Mutating a helical minibinder against shikimate kinase

The target was shikimate kinase from an Oscillospiraceae bacterium: MKNIILIGMPGCGKTTIGKALARRLGREFIDSDTVFEETVYPNISKYFAEKGENEFRREETAILQRLAGKSGCIIATGGGVVERCENKDILRKGGIVVFVNRSPEDIARDVDTSNRPLLAEGRERIFRLFENRIEKYNDFCNIKIENNSTLEELCEKIINEVNSFNG

The starting binder had 69 residues in three helices: SLSPAASSFFDEAFLFMLRYQLTLEEYEEFLDLMEAAKDKNAEELGISVEEYEREVESIRRILRAYMAQ

The two are predicted to dock like this:
């Protein structure tokens, strides 16, 4: 049974959708960032800042290789897995790669749901990251799903697309 | 201007900090770690240390303003 591997921007809904898929399908849910914090370093953001991108991506790729060897899991990945081209084959051999596409406007709106609106410069960073990565997500994925509907509708669409992909 | 790869590093670091809902003290610690790693990280990103320091300072200013609201 192939894994379902979710890719997409930070804040695109991978964890929420992945957990819901796992419940509906009776499958194990795994978040690669959680695996990083359990096996490499307990604070992923400090690791990224202190050790830099090359060390972070090396450890991230190693985690993806281990997770790709599993069967029947729903795997949520970090937003930057598309930054190393070698991860494409790792993920595609590991399962069906689903790009959960959410607009940068919607991602920014969720940040702004606190009592602290995000400044224009902070919003610019979200939009720029999206622009720099959108073509990489499109290149990596087998299936592209728009996150612009209810969680239940999204889960059903993903299940249908995965079933059709398998043939 | 920064390459897409270099700008993505800073933008991702920024998003990491926002998603964990850190205290101001924790944001400052995170940025101090980024500053301490400037020589290594700037070289890996293919940018000058000055460009790296400007980007860290930009993030620090945004987060301080965000926390002041």
């Amino acid at each position: 049974m192939k894994n379902i591997i979710l890719i997409g921007m930070p804040g695109c809904g991978k964890t929420t959708i992945g957990k819901a898929l796992a419940r509906r399908l009776g499958r194990e849910f795994i978040d690669s960032d959680t695996v990083f914090e359990e096996t490499v370093y307990p604070n992923i953001s400090k690791y990224f800042a202190e050790k830099g991108e090359n060390e972070f991506r090396r450890e991230e790729t190693a985690i993806l290789q281990r997770l790709a060897g599993k069967s029947g899991c729903i795997i949520a990945t970090g937003g930057g897995v598309v930054e190393r081209c070698e991860n494409k084959d790792i993920l595609r051999k590991g399962g069906i790669v689903v790009f959960v596409n959410r607009s940068p406007e919607d991602i920014a709106r969720d940040v702004d749901t606190s009592n602290r609106p995000l400044l224009a410069e902070g919003r610019e960073r979200i939009f720029r990251l999206f622009e720099n990565r959108i073509e990489k997500y499109n290149d990596f994925c087998n299936i592209k799903i728009e996150n612009n509907s209810t969680l239940e509708e999204l889960c059903e669409k993903i299940i249908n697309e995965v079933n059709s992909f398998n043939g | 201007s920064l390459s897409p790869a270099a700008s993505s590093f800073f933008d991702e670091a920024f998003l990491f900090m926002l998603r964990y809902q850190l205290t101001l003290e924790e944001y400052e610690e995170f940025l101090d770690l980024m500053e301490a790693a400037k020589d290594k990280n700037a070289e890996e990103l293919g940018i000058s240390v000055e460009e790296y320091e400007r980007e860290v300072e930009s993030i620090r200013r945004i987060l301080r303003a965000y926390m002041a609201q």

The site combined hydrophobic patches around target F48, L118 and L129 with the target arginines R57, R125, R128 and R133. Binder helix 1 ran across these, helix 2 lay along target S45 to N54, and helix 3 followed target R116 to R125. All structures and outcomes here were computed, so they are plausible predictions that no experiment has checked.

The first variant was E12W. Binder E12 lay against target F48 and formed salt bridges with target R57 and R133. Predicted affinity fell sharply. The tryptophan touched target P10, F48, L129 and R133, but the salt bridges were gone. Hydrophobic bulk was probably a poor substitute for a carboxylate between arginines.

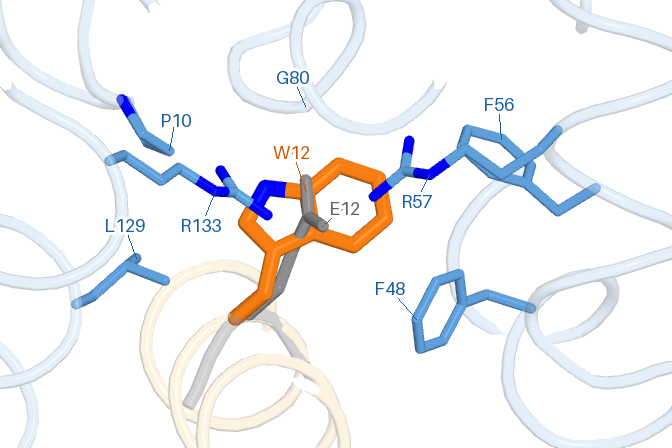
E12W is shown with the old side chain in gray, the new one in orange, and target residues including F48, R57 and R133 in blue. Only one of the repeated predictions is pictured each time, with dashes for its possible hydrogen bonds; some don't hold up in repeat predictions, and the text doesn't count them.

E12V+I62A+Y66W changed the same glutamate, along with I62, which touched target E121 and G122, and Y66, which touched target R116 to L118. Predicted affinity fell. The tryptophan hydrogen bonded to the backbone of target P117, but the valine made no salt bridges and the alanine hardly reached the target. Either loss could have contributed.

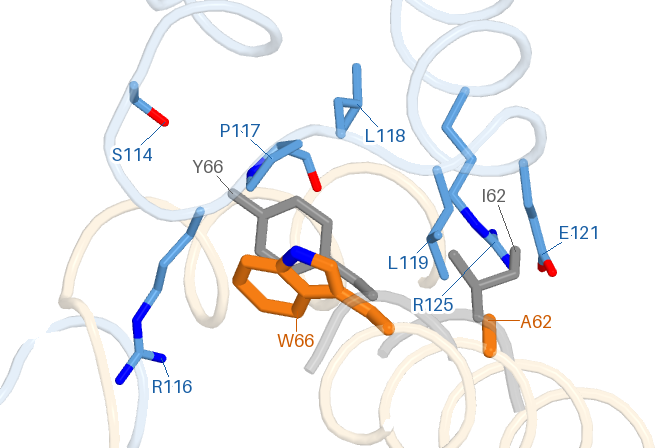
Y66W and I62A are shown with target R116, P117, L119 and E121.

F14I replaced a ring that rested on target G122 and R125. The result was a large fall in predicted affinity. Isoleucine kept R125 but lost G122, suggesting that the flat ring covered the exposed backbone at this glycine better than a branched side chain could.

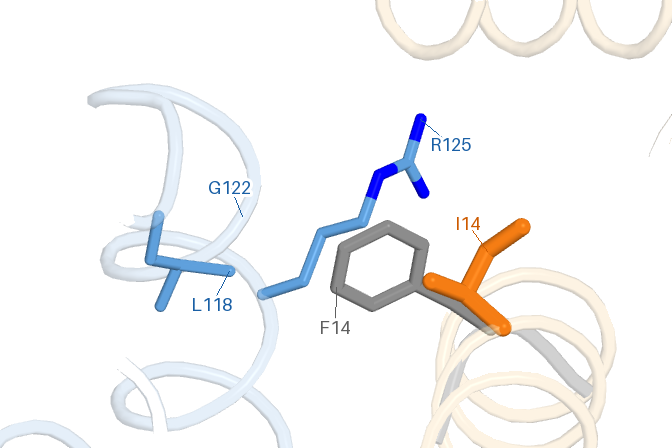
F14I is shown with target L118, G122 and R125.

F16M altered another helix 1 ring, this one against target S45 and F48. Predicted affinity held about level, and the mutation was not kept. Methionine touched the same residues, so a flexible hydrophobic chain seemed sufficient here.

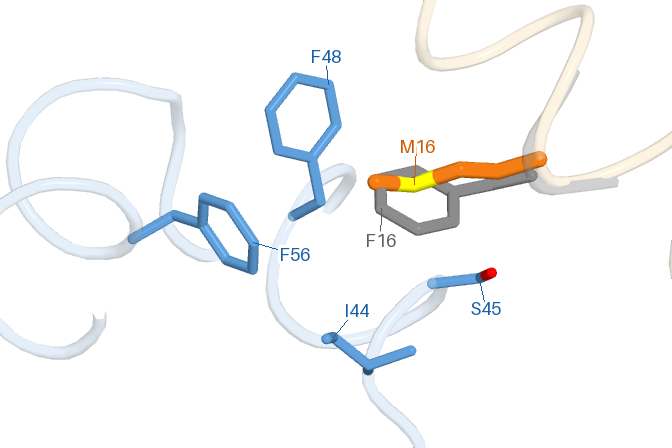
F16M is shown with target I44, S45, F48 and F56.

In L33F+E55L+Y66F, the original leucine touched target K46 and E50, the glutamate paired with target R125, and the tyrosine lay on the target's R116 loop. Predicted affinity dropped steeply. The salt bridge disappeared, and the new rings retained only K46 and R116, respectively. The cost may have been spread over all three positions.

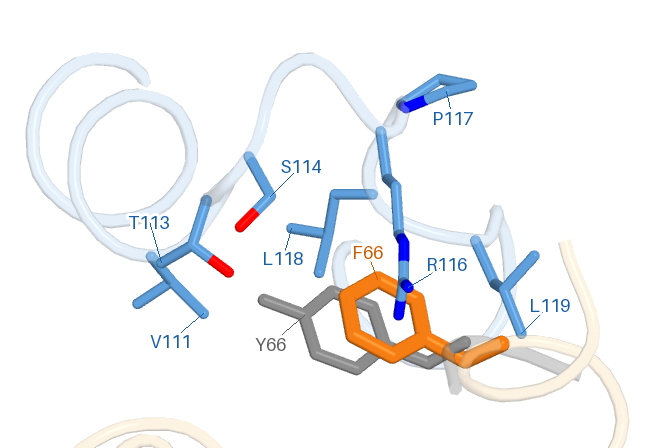
Y66F is shown with target R116, P117 and L118.

F16Y+E29V+A37H changed the ring beside target S45 and F48, a salt bridge partner of target K46, and an alanine grazing target A49 and E50. This lowered predicted affinity. The tyrosine hydrogen bonded to target D33 and the histidine met E50, but the valine lost K46. That loss, or the cost of burying a hydroxyl, may have outweighed the gains.

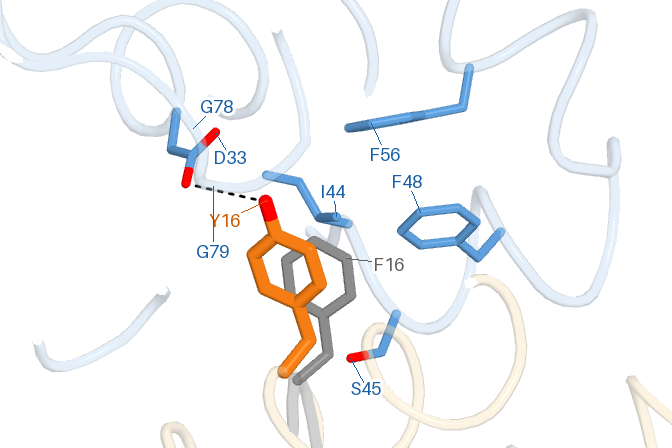
F16Y is shown with target D33, I44 and F48.

S8Y+F16M+M67S combined the earlier methionine with changes to S8, hydrogen bonded to target N132, and M67, which lay against target R116. Predicted affinity fell a long way. The tyrosine touched N132 without the hydrogen bond, and the new serine made no lasting contact. Since F16M alone was neutral, the other two were the likelier causes.

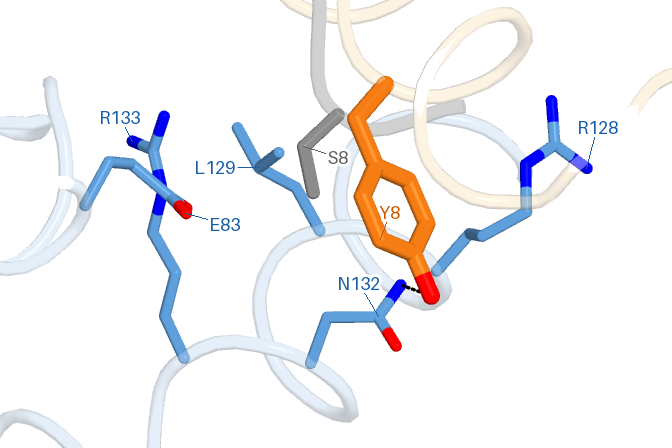
S8Y is shown with target R128, L129, N132 and R133.

P4L+E29W+I62A involved a proline whose backbone bonded to target N132, the glutamate paired with target K46, and the isoleucine over target E121 and G122. Predicted affinity fell heavily. Simple packing replaced both polar interactions, and the alanine only brushed E121. Both variants containing I62A fared poorly, although neither isolated it.

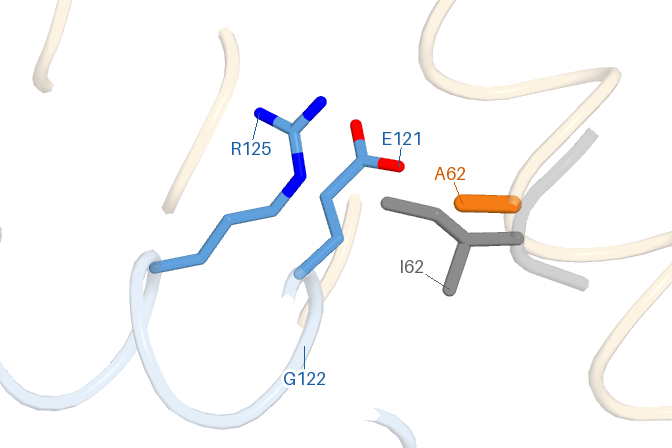
I62A is shown with target E121, G122 and R125.

D11E lengthened an aspartate that bridged target R125 and R128 and touched target L129. Predicted affinity was essentially unchanged, and D11 stayed. Glutamate preserved all these contacts, probably because the flexible arginines could accommodate its extra methylene.

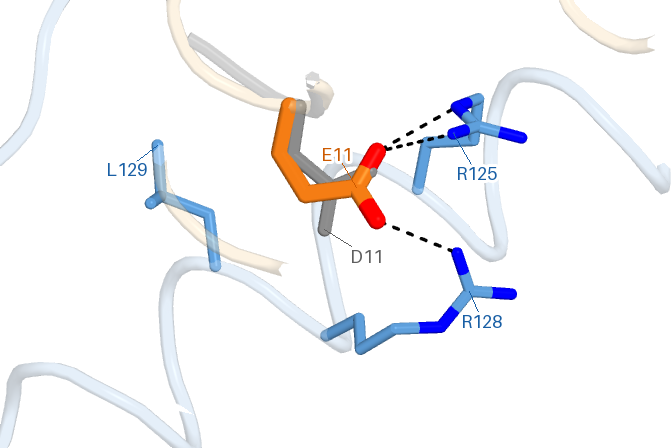
D11E is shown with target R125, R128 and L129.

L45V shortened a helix 2 leucine that only grazed target E53. Predicted affinity declined. Valine made no stable target contact, and the hydrogen bonds from binder P4 and S7 to target N132 were lost. The local contacts explained little, though valine's weaker preference for helices might have mattered.

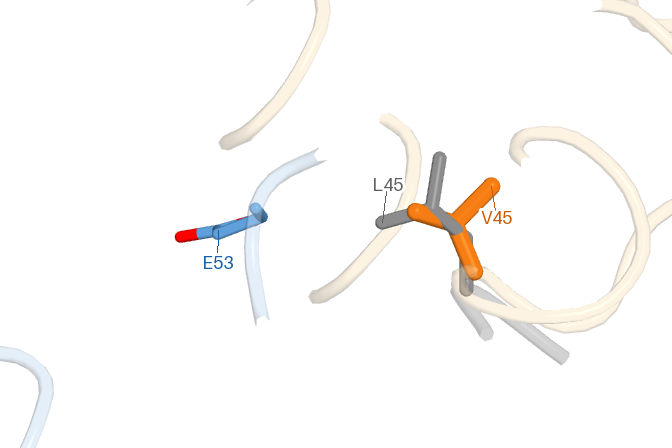
L45V is shown with target E53.

I59D put an acid where isoleucine had leaned against target R125. Predicted affinity went down, even though the aspartate formed a salt bridge with that arginine. Binder D11 and E55 already paired with it, so another charge may have been worth less than the hydrophobic packing it displaced.

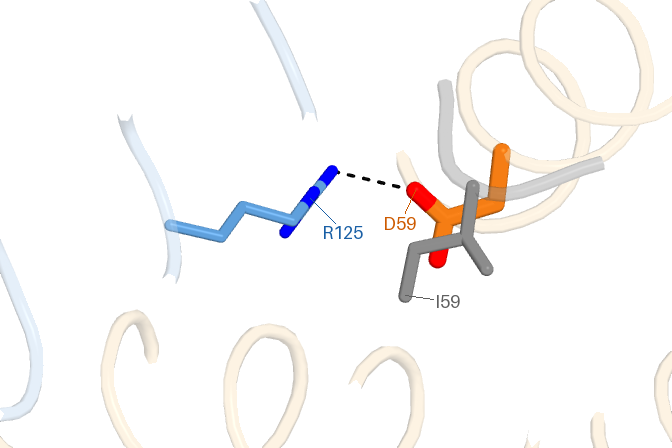
I59D is shown with target R125.

In S7Q+F14Y+E29W, the serine had hydrogen bonded to target N132, the phenylalanine had covered target G122 and R125, and the glutamate had paired with target K46. A steep fall in predicted affinity followed. Tyrosine kept the ring's contacts, while the other mutations gave up the hydrogen bond and salt bridge. Those losses were plausible causes, but the added hydroxyl could not be excluded.

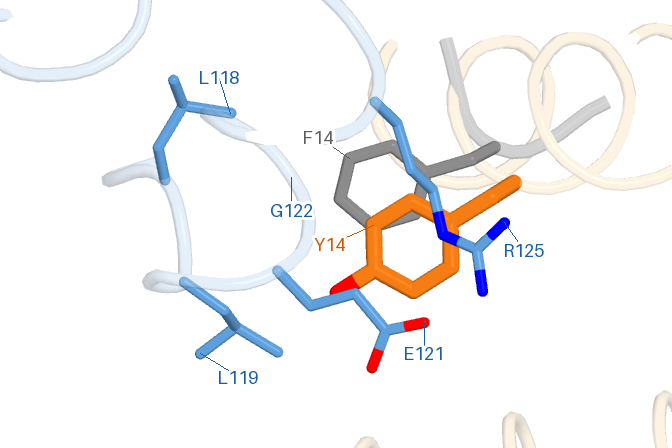
F14Y is shown with target L118, G122 and R125.

F30R+K40Y+I59Y replaced a ring on target S45, K46 and A49, a lysine bonded to the backbone of target K51, and the isoleucine beside target R125. Predicted affinity sank markedly. The arginine hydrogen bonded to S45 but lost A49, and both tyrosines scarcely met the target, suggesting that their bulk found no useful fit.

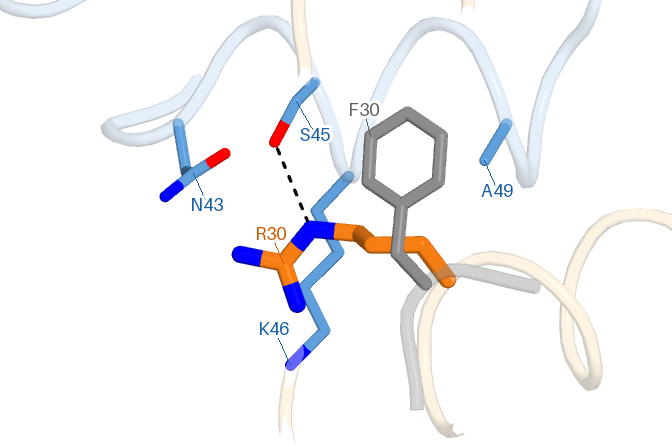
F30R is shown with target S45, K46 and A49.

F14L+L18Y+S58L changed the ring over target G122, a leucine against target V111 and L118, and a serine hydrogen bonded to target R125. Predicted affinity fell sharply. The tyrosine reached G122, but binder L14 lost it and binder L58 could not make the hydrogen bond. As with F14I, removing the ring probably contributed.

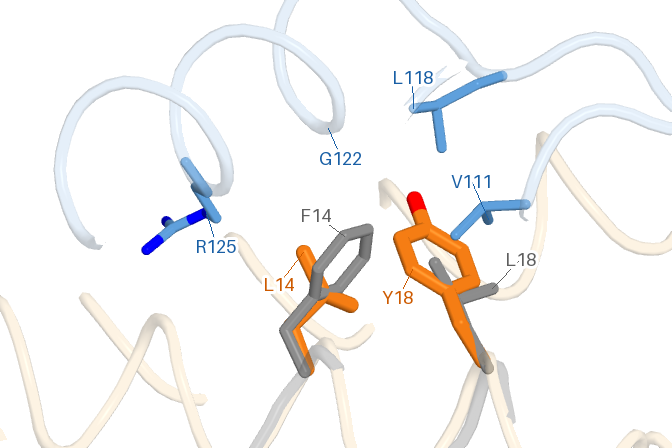
L18Y and F14L are shown with target V111, L118, G122 and R125.

D11Y exchanged the aspartate between target R125 and R128 for an aromatic residue. Predicted affinity decreased. Tyrosine lay against both arginines and target L129 but formed no salt bridges. Set beside the neutral outcome of D11E, this suggested that charge mattered more here than exact length.

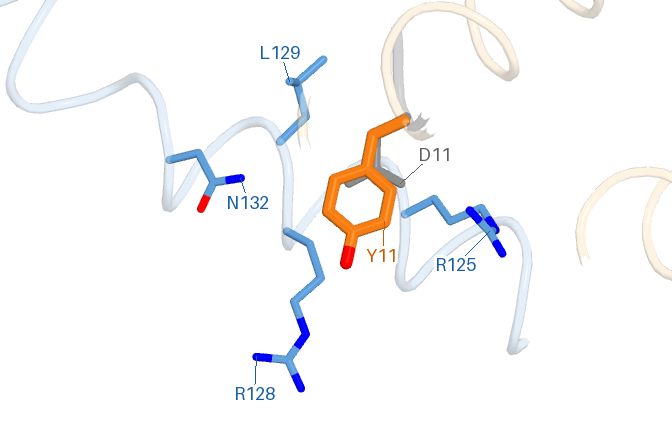
D11Y is shown with target R125, R128 and L129.

Q21N+L22K+N41Q changed two loop residues with no persistent target contact and an asparagine bonded to the backbone of target A49. Predicted affinity rose, and this variant replaced the start as the best design so far. The glutamine bonded to the backbone of target K51 and touched target G52, binder N21 brushed target S45, and binder K22 stayed clear of the target. Binder F16 also gained target F56, and binder Y20 bonded to target D33. Glutamine's longer reach or an adjusted loop could have helped, but their effects were not separated.

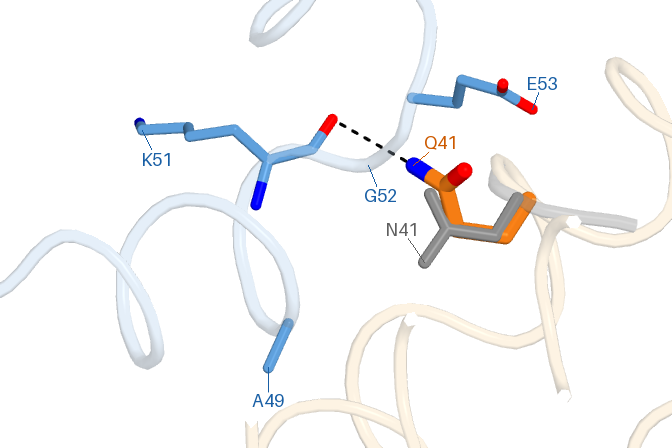
N41Q is shown with target A49, K51 and G52.

On that background, E55D shortened a binder glutamate paired with target R125. Predicted affinity hardly moved, and the mutation was left behind. Aspartate only just reached the arginine, so this salt bridge appeared dispensable, perhaps because binder D11 still supplied a countercharge.

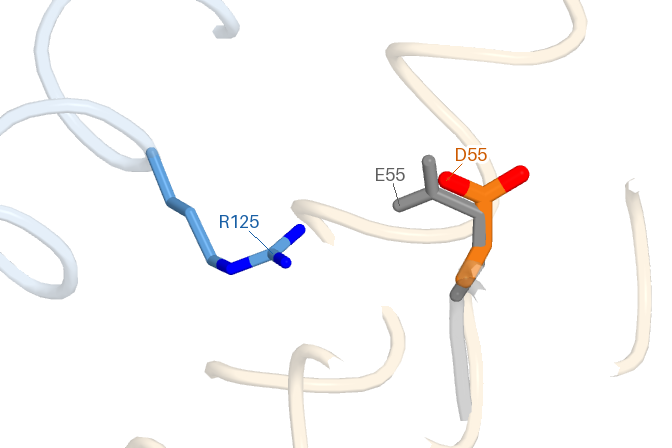
Binder E55D is shown with target R125.

A5G removed a methyl group in marginal contact with target E53. There was no appreciable change in predicted affinity, and A5 was retained. Glycine made no lasting contact, consistent with a position contributing little to the interface.

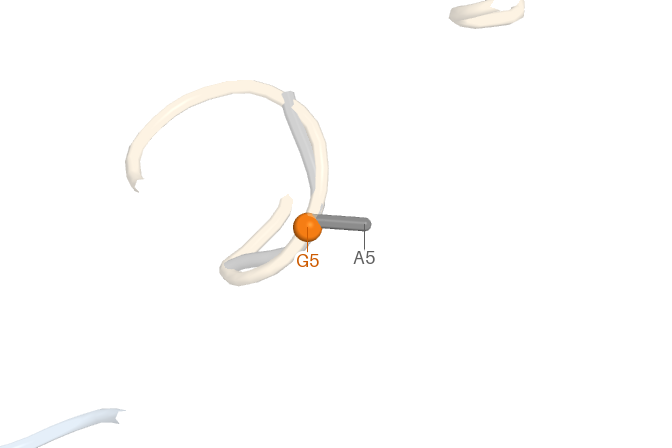
A5G is shown with no target residue near enough to draw.

F30T replaced a ring that, in the best design so far, rested on target S45 and A49. Predicted affinity rose, and the mutation was kept. Threonine sat against target S45 and K46, while binder F9 gained target G52 and binder S7 recovered a hydrogen bond to target N132. The smaller side chain may have let the helices settle more favorably.

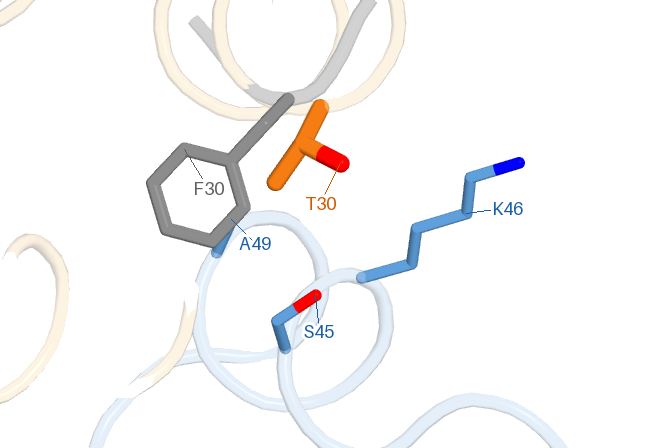
F30T is shown with target S45, K46 and A49.

The best design overall was Q21N+L22K+F30T+N41Q, with a confidently modelled interface and predicted affinity far above that of the start: SLSPAASSFFDEAFLFMLRYNKTLEEYEETLDLMEAAKDKQAEELGISVEEYEREVESIRRILRAYMAQ

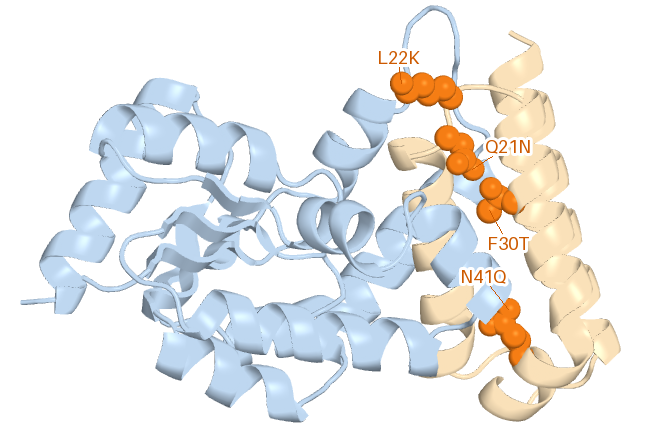
The final complex is shown with the target in pale blue, the binder in pale orange, and side chains that differ from the start as orange spheres.

For this target, the predictions favored a binder anchored by helix 1, with an acid at position 11 for target R125 and R128 and glutamate at 12 for target R57 and R133. Beside these, they favored phenylalanine at 14 over target G122, and either phenylalanine or methionine at 16 against target F48. On helix 2 they preferred the small threonine at 30, and glutamine at 41 reaching the target backbone, the latter tested only alongside binder N21 and K22. Hydrophobic packing at binder 59 looked worth preserving, as did, on the weaker evidence of combined mutations, binder I62 and the salt bridge from binder E29 to target K46. The predictions argued against trading the helix 1 acids for aromatics, removing the ring at 14, shortening binder L45 to valine, or crowding another acid against target R125.